The binder covers a surface of a Streptococcus Suppressor of fused-like domain-containing protein where a helix near the start of the chain lies beside a β-sheet, with further helices close by. The surface mixes small nonpolar residues with aromatic and charged ones.

Target sequence: MKYDKIKIAQEIARAVGGVPQAYTFRNHDNKLDLFIGENRPDDDLTTAATIGLSEYTIYRRINDKPLRVEIIGAADAELEYFPNIIADCGFNIVRGEYSISPGAVYPNIIRNYYPNAKVNHIFFTQPFLWELESFDFDEEYVTWLQAIPITEAELQFIEKHGAEVGAQKLEALFEEHQIDVYDFMRPSVV

Starting minibinder, 64 residues: SGVIYYKAKIEVETEEQRQEGIKALKEWVGNDPELQAEKLSNDDLRFLLLFVAIDQDDEEEVKQ

Predicted complex (target, then binder):
């Protein structure tokens, strides 16, 4: 919805700061707009976020309305393809084949761009790098999920403990080890 | 593979461009007090105008 998309764009620009930019990403017949924030949330980092991904169903409801999401992440600015990684996560939803929630993992997103990175998968959690408001629009709820790159061992850890419990345990380890979410060469916590 | 992006070129550098942009954004969104288009920086206005430009191109194409 035109109004909803503008409110989402305003919120991401407010929460991230700096000079906002937007780019349209295309994959076959699909398109997705992304916010790009250079040197945000700090120098030498890039923030990328979807704007309008919430127009697509994730097959979830809350309080008798559709629940929809926008995705946000940040990485070292030298990782020039990080926005493409965020866009690819979004295209999984645009194609209608995937749902998403806190604790979910999209596998094998990173290796297409960085085959030598220590991380390969994208783990989703409540945003902690930005103070983003969720939206109670007339026809839908929209919330934000933060994309965190994770290693193969970390994905296997989630699968070993079961998705819900494994995700909770992994998040606790991330906090305990204060992982560098921006660094694609960070060591695994497990 | 197959993911391509481009940066739309929209300029908001002069006061005339700014006033035209504010008017266009208000017409597209409607009169929303929370928008406060007149208080947007030129950078923020340019950013939001991208979505107006995309919508207008899509509508023109459909009306062919």
């Amino acid at each position: 919805m035109k109004y909803d998309k503008i409110k989402i764009a305003q919120e991401i620009a407010r929460a991230v700061g700096g000079v906002p930019q937007a780019y349209t990403f295309r994959n076959h017949d699909n398109k997705l707009d992304l916010f790009i924030g250079e040197n945000r949330p700090d120098d030498d980092l890039t923030t990328a976020a979807t704007i309008g991904l919430s127009e697509y169903t994730i097959y979830r409801r809350i309080n008798d309305k559709p629940l929809r999401v926008e995705i946000i992440g940040a990485a070292d600015a030298e990782l020039e393809y990080f926005p493409n990684i965020i866009a690819d996560c979004g295209f999984n939803i645009v194609r209608g084949e995937y749902s998403i929630s806190p604790g979910a993992v999209y596998p094998n997103i990173i290796r297409n761009y960085y085959p030598n990175a220590k991380v390969n998968h994208i783990f989703f959690t409540q945003p902690f790098l930005w103070e983003l408001e969720s939206f109670d629009f007339d026809e839908e709820y929209v919330t934000w999920l933060q994309a965190i790159p994770i290693t193969e061992a970390e994905l296997q850890f989630i699968e070993k403990h079961g998705a819900e419990v494994g995700a909770q345990k992994l998040e606790a380890l991330f906090e305990e080890h204060q992982i560098d979410v921006y660094d694609f060469m960070r060591p695994s916590v497990v | 593979s197959g993911v391509i992006y481009y940066k739309a070129k929209i300029e908001v550098e002069t006061e005339e461009q700014r006033q035209e942009g504010i008017k266009a954004l208000k017409e597209w969104v409607g009169n929303d007090p929370e928008l406060q288009a007149e208080k947007l920086s030129n950078d923020d206005l340019r950013f939001l105008l991208l979505f107006v430009a995309i919508d207008q191109d899509d509508e023109e194409e459909v009306k062919q």

Structures and outcomes alike are computed, so each verdict comes from a prediction rather than an assay. Each trial alters the binder and is compared with the best design so far.

The first trial concerns L35F+F47I: predicted binding worsens. The changes enlarge a loop residue and remove an aromatic ring from the binder's second helix. Neither the starting design nor the variant can be placed reliably on the target, so contacts cannot explain the difference. The starting design stays.

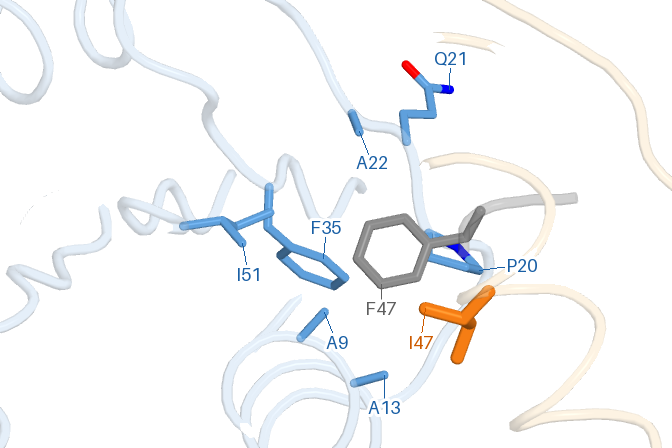
F47I near target Ala9, Ala13, Pro20 and Phe35, with the old side chain gray, the new one orange and target residues blue. Throughout, dashed lines are the polar contacts of just the one model drawn; some don't hold up in repeat predictions, and the text doesn't count them.

In the next trial, I54F is predicted to strengthen binding greatly. The binder now takes a defined position, with Phe54 of its second helix lying against target Ala22, Tyr23, Thr24 and Asp33 and making a backbone hydrogen bond to target Lys31. A broad, flat ring probably covers this part of the sheet better than branched isoleucine does. The change is carried forward.

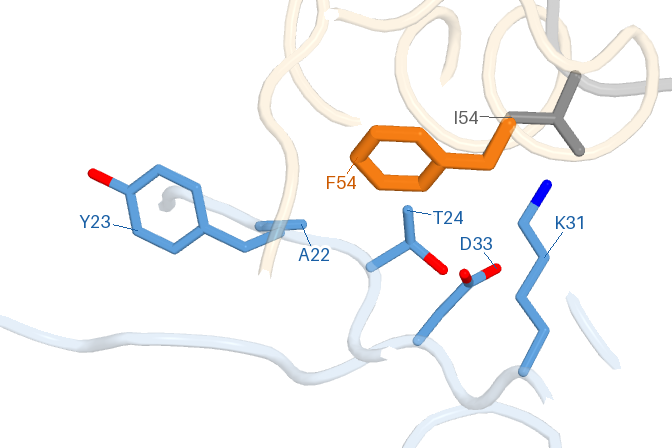
I54F with target Ala22, Tyr23, Thr24, Lys31 and Asp33.

Variant Y5F+F51R, modelled against the target, shows a large loss in affinity. Beforehand, binder strand residue Tyr5 rests on target Tyr23 and Phe25, while Phe51 in the second helix meets target Ala9, Ala22, Asp33 and Ile51. Afterwards, the binder has no dependable placement. A charge in that mostly nonpolar patch is a plausible cause, although the lost tyrosine hydroxyl may also matter. Neither change is kept.

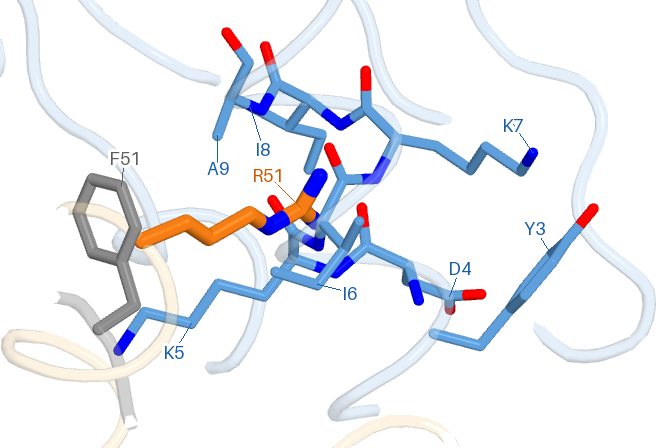
F51R, with the variant laid onto the earlier design's pose, beside target residues Tyr3 through Ala9.

For Y6V+W28F, computed binding worsens sharply. Val6 in the binder's strand keeps the backbone hydrogen bond to target Thr24 but loses the tyrosine's packing against target Thr24 and Arg26. In the first helix, binder Phe28 touches target Lys2 and Ile6 as tryptophan does. Binder Phe54 also loses target Thr24 and Lys31, and new contacts elsewhere do not compensate. The missing ring at position 6 is the likelier cause, and both changes are dropped.

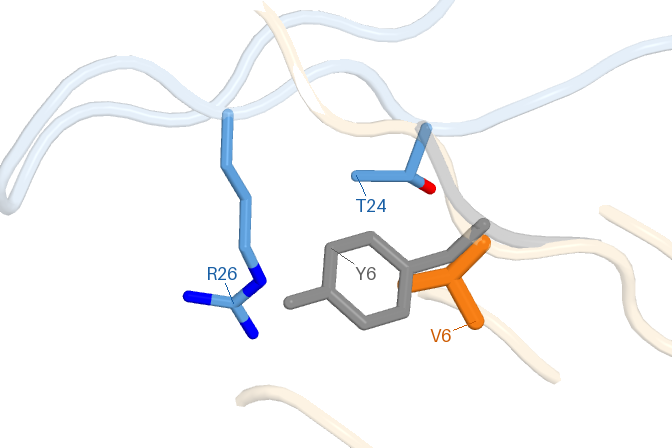
Y6V beside target Thr24 and Arg26.

In the screen, K7V+W28Y is predicted to leave binding about the same. Binder loop residue 7 still touches target Tyr23, and binder Tyr28 still meets target Lys2 and Ile6. These contacts appear to need neither the binder lysine's charge nor tryptophan's double ring. The best design so far remains the I54F variant.

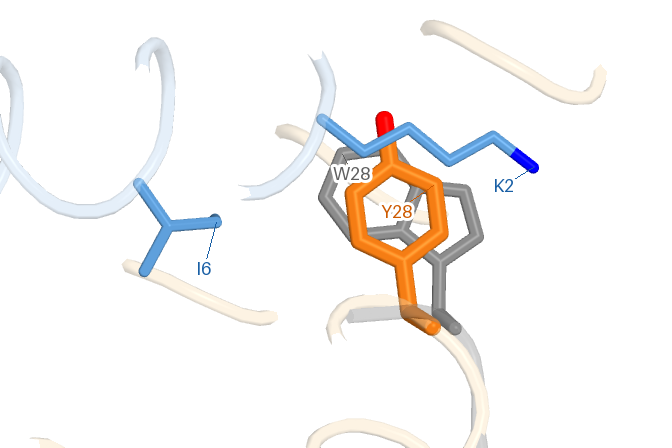
W28Y beside target Lys2 and Ile6.

Variant S1M+F51L shows essentially no change in modelled affinity. At the binder's tip, Ser1 only grazes the target, whereas Met1 lies against target Tyr81 and Tyr113. Binder Leu51 keeps target Asp33 and Ile51 but no longer reaches Ala9 or Ala22, and binder Ile4 loses its backbone hydrogen bond to target Arg26. Gains and losses may cancel, and the pair is not adopted.

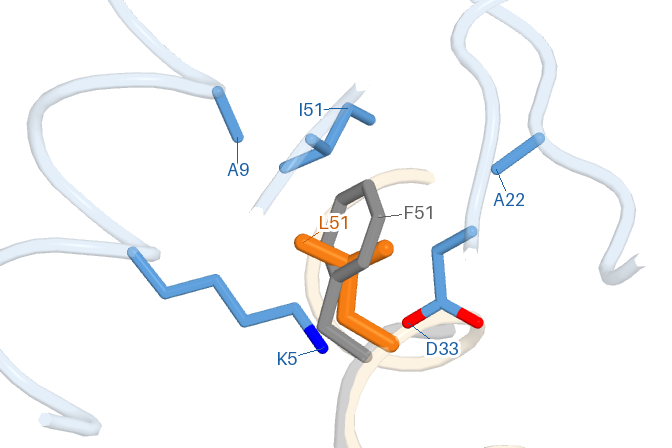
F51L among target Lys5, Ala9, Ala22, Asp33 and Ile51.

With D32R+E59W, predicted binding becomes much worse. Both changes remove acids from binder loops. Asp32 touches target Tyr3 and forms a salt bridge with target Lys7, whereas Arg32 pairs with target Asp4 instead. Glu59 touches target Thr24 and forms salt bridges with target Arg26 and Lys31, whereas Trp59 merely leans on Arg26. Losing the charge match with these basic residues probably hurts, and the acids stay.

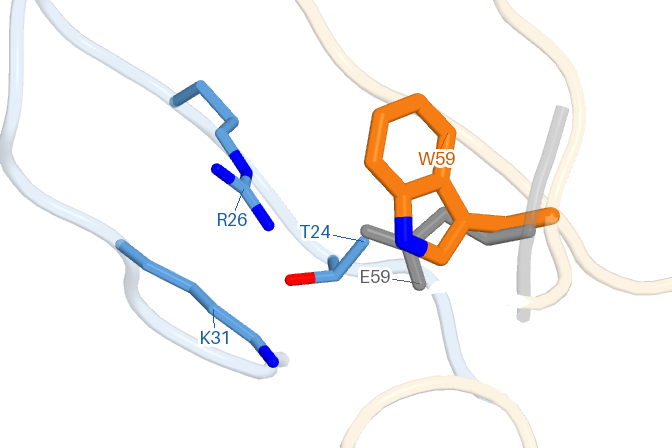
E59W with target Thr24, Arg26 and Lys31.

The pair L50M+D55G is predicted to weaken binding greatly. In the binder's second helix, Leu50 covers target Ala22 and Asp55 forms a salt bridge with target Lys2, but the variant finds no reliable position. Glycine cannot make that bridge and tends to destabilize helices, though its effect cannot be separated from methionine's. Both changes are discarded.

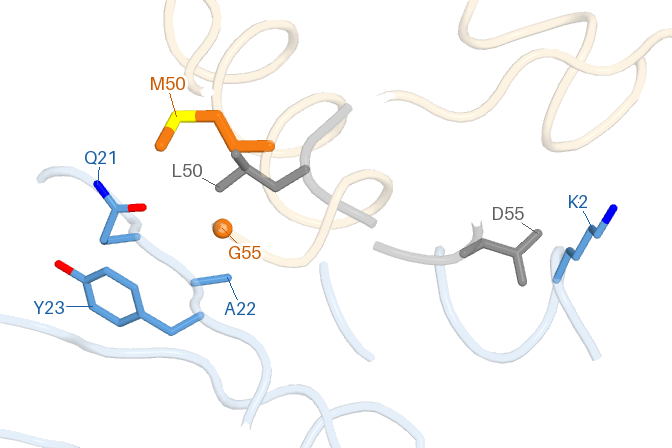
L50M+D55G, with the variant laid onto the earlier design's pose, near target Lys2, Gln21, Ala22 and Tyr23.

Variant Y6V+F54Q gives a large loss in computed affinity. Binder Gln54 makes no lasting contact where phenylalanine spans the target's sheet, suggesting that a flexible amide is a poor substitute for the ring. Binder Val6 gives up target Thr24 and Arg26, including the backbone hydrogen bond, and touches target Tyr23 instead. Its neighbours also change partners, as though the strand has slipped. Neither change is retained.

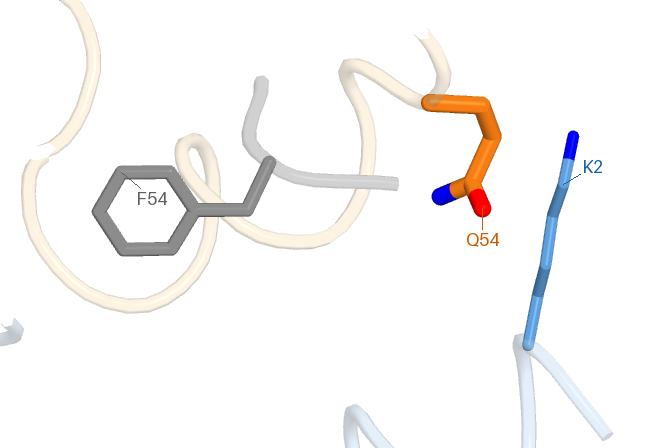
F54Q, with the old binder laid onto the new pose and target Lys2 drawn.

The next trial concerns F51K+Q64N: predicted binding worsens greatly, and the binder's placement becomes uncertain. Its terminal Gln64 only brushes target Tyr81 and Asn84 beforehand, so suspicion falls mainly on Lys51. Like arginine earlier, lysine puts a charge where a ring meets target Ala9, Ala22 and Ile51. The pair is set aside.

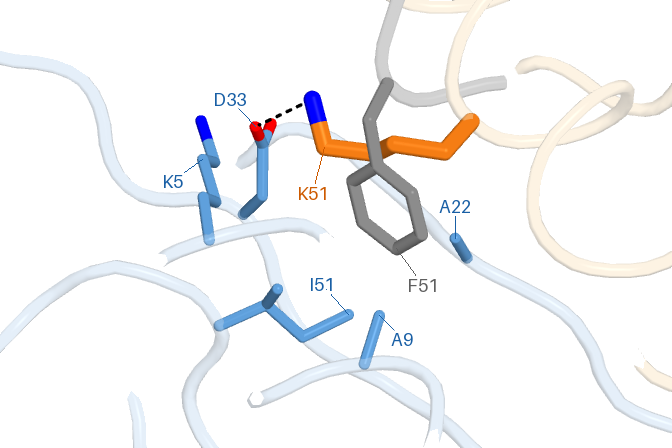
F51K among target Lys5, Ala9, Ala22, Asp33 and Ile51.

In the screen, V3A+L50A is predicted to weaken binding severely. Binder Val3 nestles against target Phe25, Asn27 and Phe91. Ala3 loses that packing and takes over binder Ile4's backbone hydrogen bond to target Arg26, while binder Tyr5 loses its aromatic partners. Binder Ala50 scarcely reaches target Ala22. Both alanines seem too small for their sites, and neither is kept.

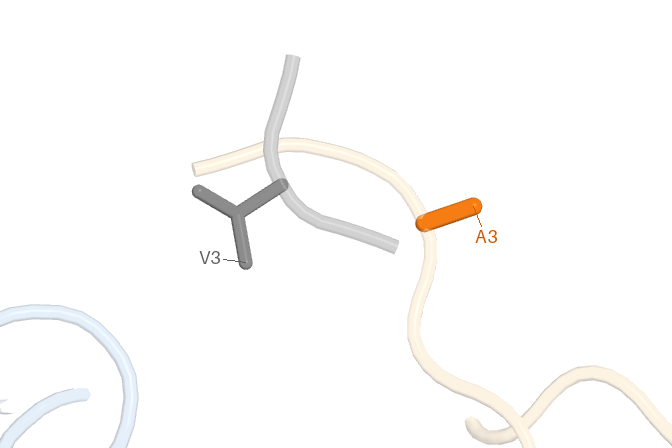
V3A, with the old binder laid onto the new pose and no target residue close enough to draw.

Variant F47M, modelled against the target, shows a large loss in affinity. Phe47, in the binder's second helix, sits between the target's helix and sheet, touching Ala9, Ala13, Pro20, Gln21, Ala22 and Phe35. Methionine loses target Gln21 and Ala22, and contacts elsewhere rearrange. This single change suggests that nonpolar character is not enough and that the ring's breadth and rigidity matter. Phe47 stays.

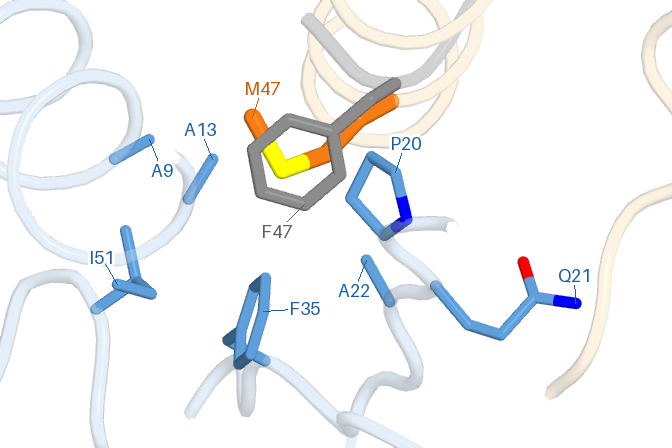
F47M with target Ala9, Ala13, Pro20, Gln21, Ala22, Phe35 and Ile51.

For I4T+D32E, computed binding improves. Binder Thr4, well suited to a strand, preserves the backbone hydrogen bond to target Arg26. Binder Glu32 stays against target Tyr3 but lacks aspartate's salt bridge to target Lys7, while binder Glu34 and Leu35 now join it around Tyr3. A closer fit of this loop may explain the gain, though neither change is tested alone. Both enter the best design so far.

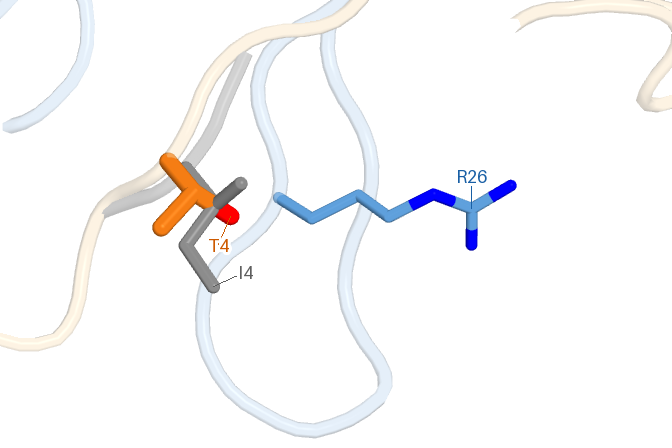
I4T beside target Arg26.

The change F51D is predicted to weaken binding greatly. The ring lying against target Ala9, Ala22, Asp33 and Ile51 is gone, and the binder no longer has a well-defined position. Aspartate is probably costly to bury here and may be repelled by target Asp33. With the arginine and lysine variants, this suggests that the site tolerates neither charge. The change is rejected.

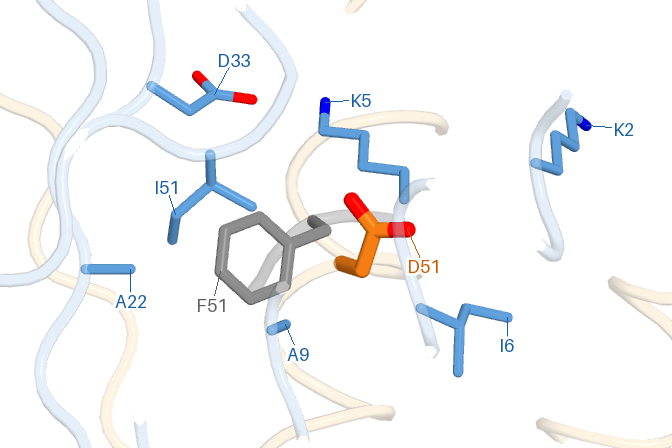
F51D with nearby target residues including Ala9, Ala22, Asp33 and Ile51.

Variant T4I+E32N gives a large loss in predicted affinity. Binder Ile4 keeps the backbone bond to target Arg26, but Asn32 leaves target Tyr3 and only skims target Asp4. The binder shifts, its Val29 and Glu34 losing target Tyr3 and its Trp28 losing target Lys2. Since Ile4 is accommodated in earlier designs, the missing acid at position 32 is the likelier cause. Thr4 and Glu32 remain.

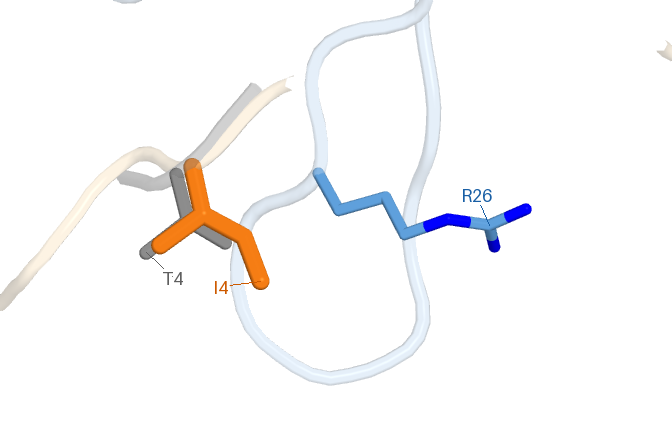
T4I beside target Arg26.

With L40F+L50V, modelled binding worsens sharply. Beforehand, binder loop residue Leu40 lightly touches target Gln10 and binder Leu50 covers target Ala22. The variant cannot be placed with confidence. Valine is shorter than leucine and less favorable in a helix, and phenylalanine might crowd the loop, but the contacts cannot distinguish these explanations. Both changes are dropped.

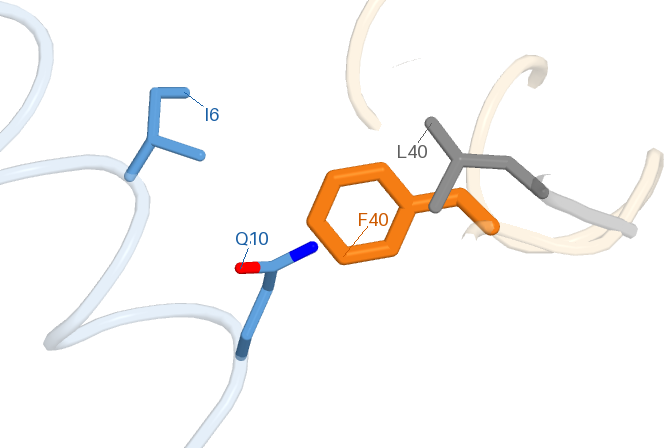
L40F, with the variant laid onto the earlier design's pose, near target Ile6 and Gln10.

In the screen, Y5M+F51L is predicted to strengthen binding. Binder Met5 keeps the tyrosine's contacts with target Tyr23 and Phe25, while binder Leu51 again retains only target Asp33 and Ile51. Binder Val3 gains target Asp88 and a backbone hydrogen bond to target Asn84, and binder Asp43 reaches target Val19, although binder Arg46 loses its hydrogen bond to target Pro20. Flexible methionine may let the strand settle better, but neither change is isolated. Both are kept.

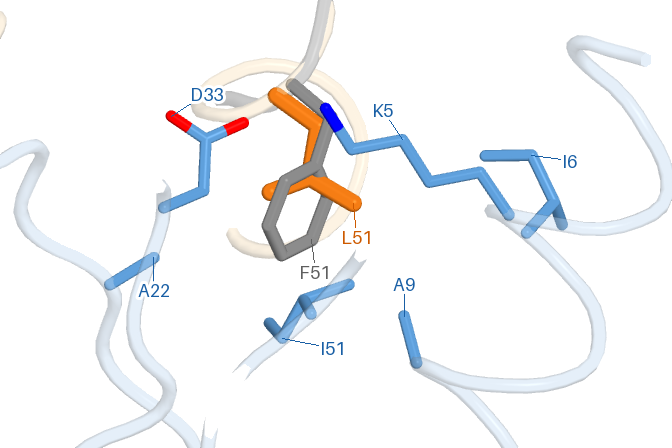
F51L among target Lys5, Ile6, Ala9, Ala22, Asp33 and Ile51.

The best design overall carries I4T+Y5M+D32E+F51L+I54F. It has a confidently modelled interface and is predicted to bind far better than the start.

Final sequence: SGVTMYKAKIEVETEEQRQEGIKALKEWVGNEPELQAEKLSNDDLRFLLLLVAFDQDDEEEVKQ

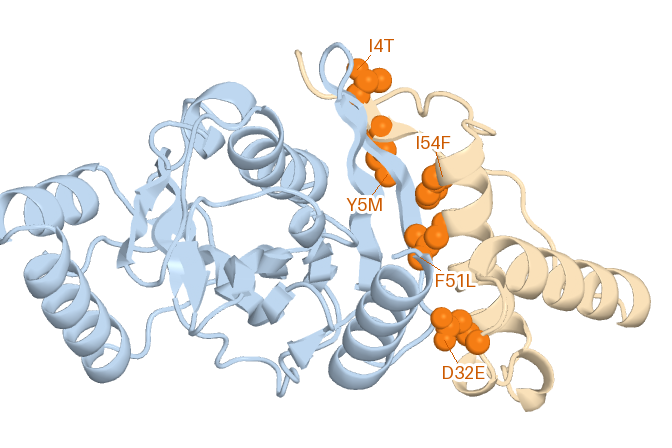
The whole final complex, with the target pale blue, the binder pale orange and side chains that differ from the start as orange spheres.

Against this target, the predictions favor a binder helix with a nonpolar face, anchored by Phe47 between the target's helix and sheet and by Phe54 across target Ala22 to Thr24. Single changes support both rings. Between them, the predictions favor leucine at binder position 50 and leucine or phenylalanine at 51.

They also favor a binder strand that pairs through the backbones of positions 4 and 6 with target Arg26 and Thr24. Paired changes point, less firmly, to valine at binder position 3, methionine or tyrosine at 5 and tyrosine at 6. They likewise suggest tryptophan or tyrosine at 28 against target Lys2 and Ile6, an acid at 32 beside target Tyr3, and acids at 55 and 59 facing target Lys2, Arg26 and Lys31. The changes to avoid, by these predictions, are a charge at 51, removal of the rings at 6, 47 or 54, smaller side chains at 3 and 50, and loss of those acids.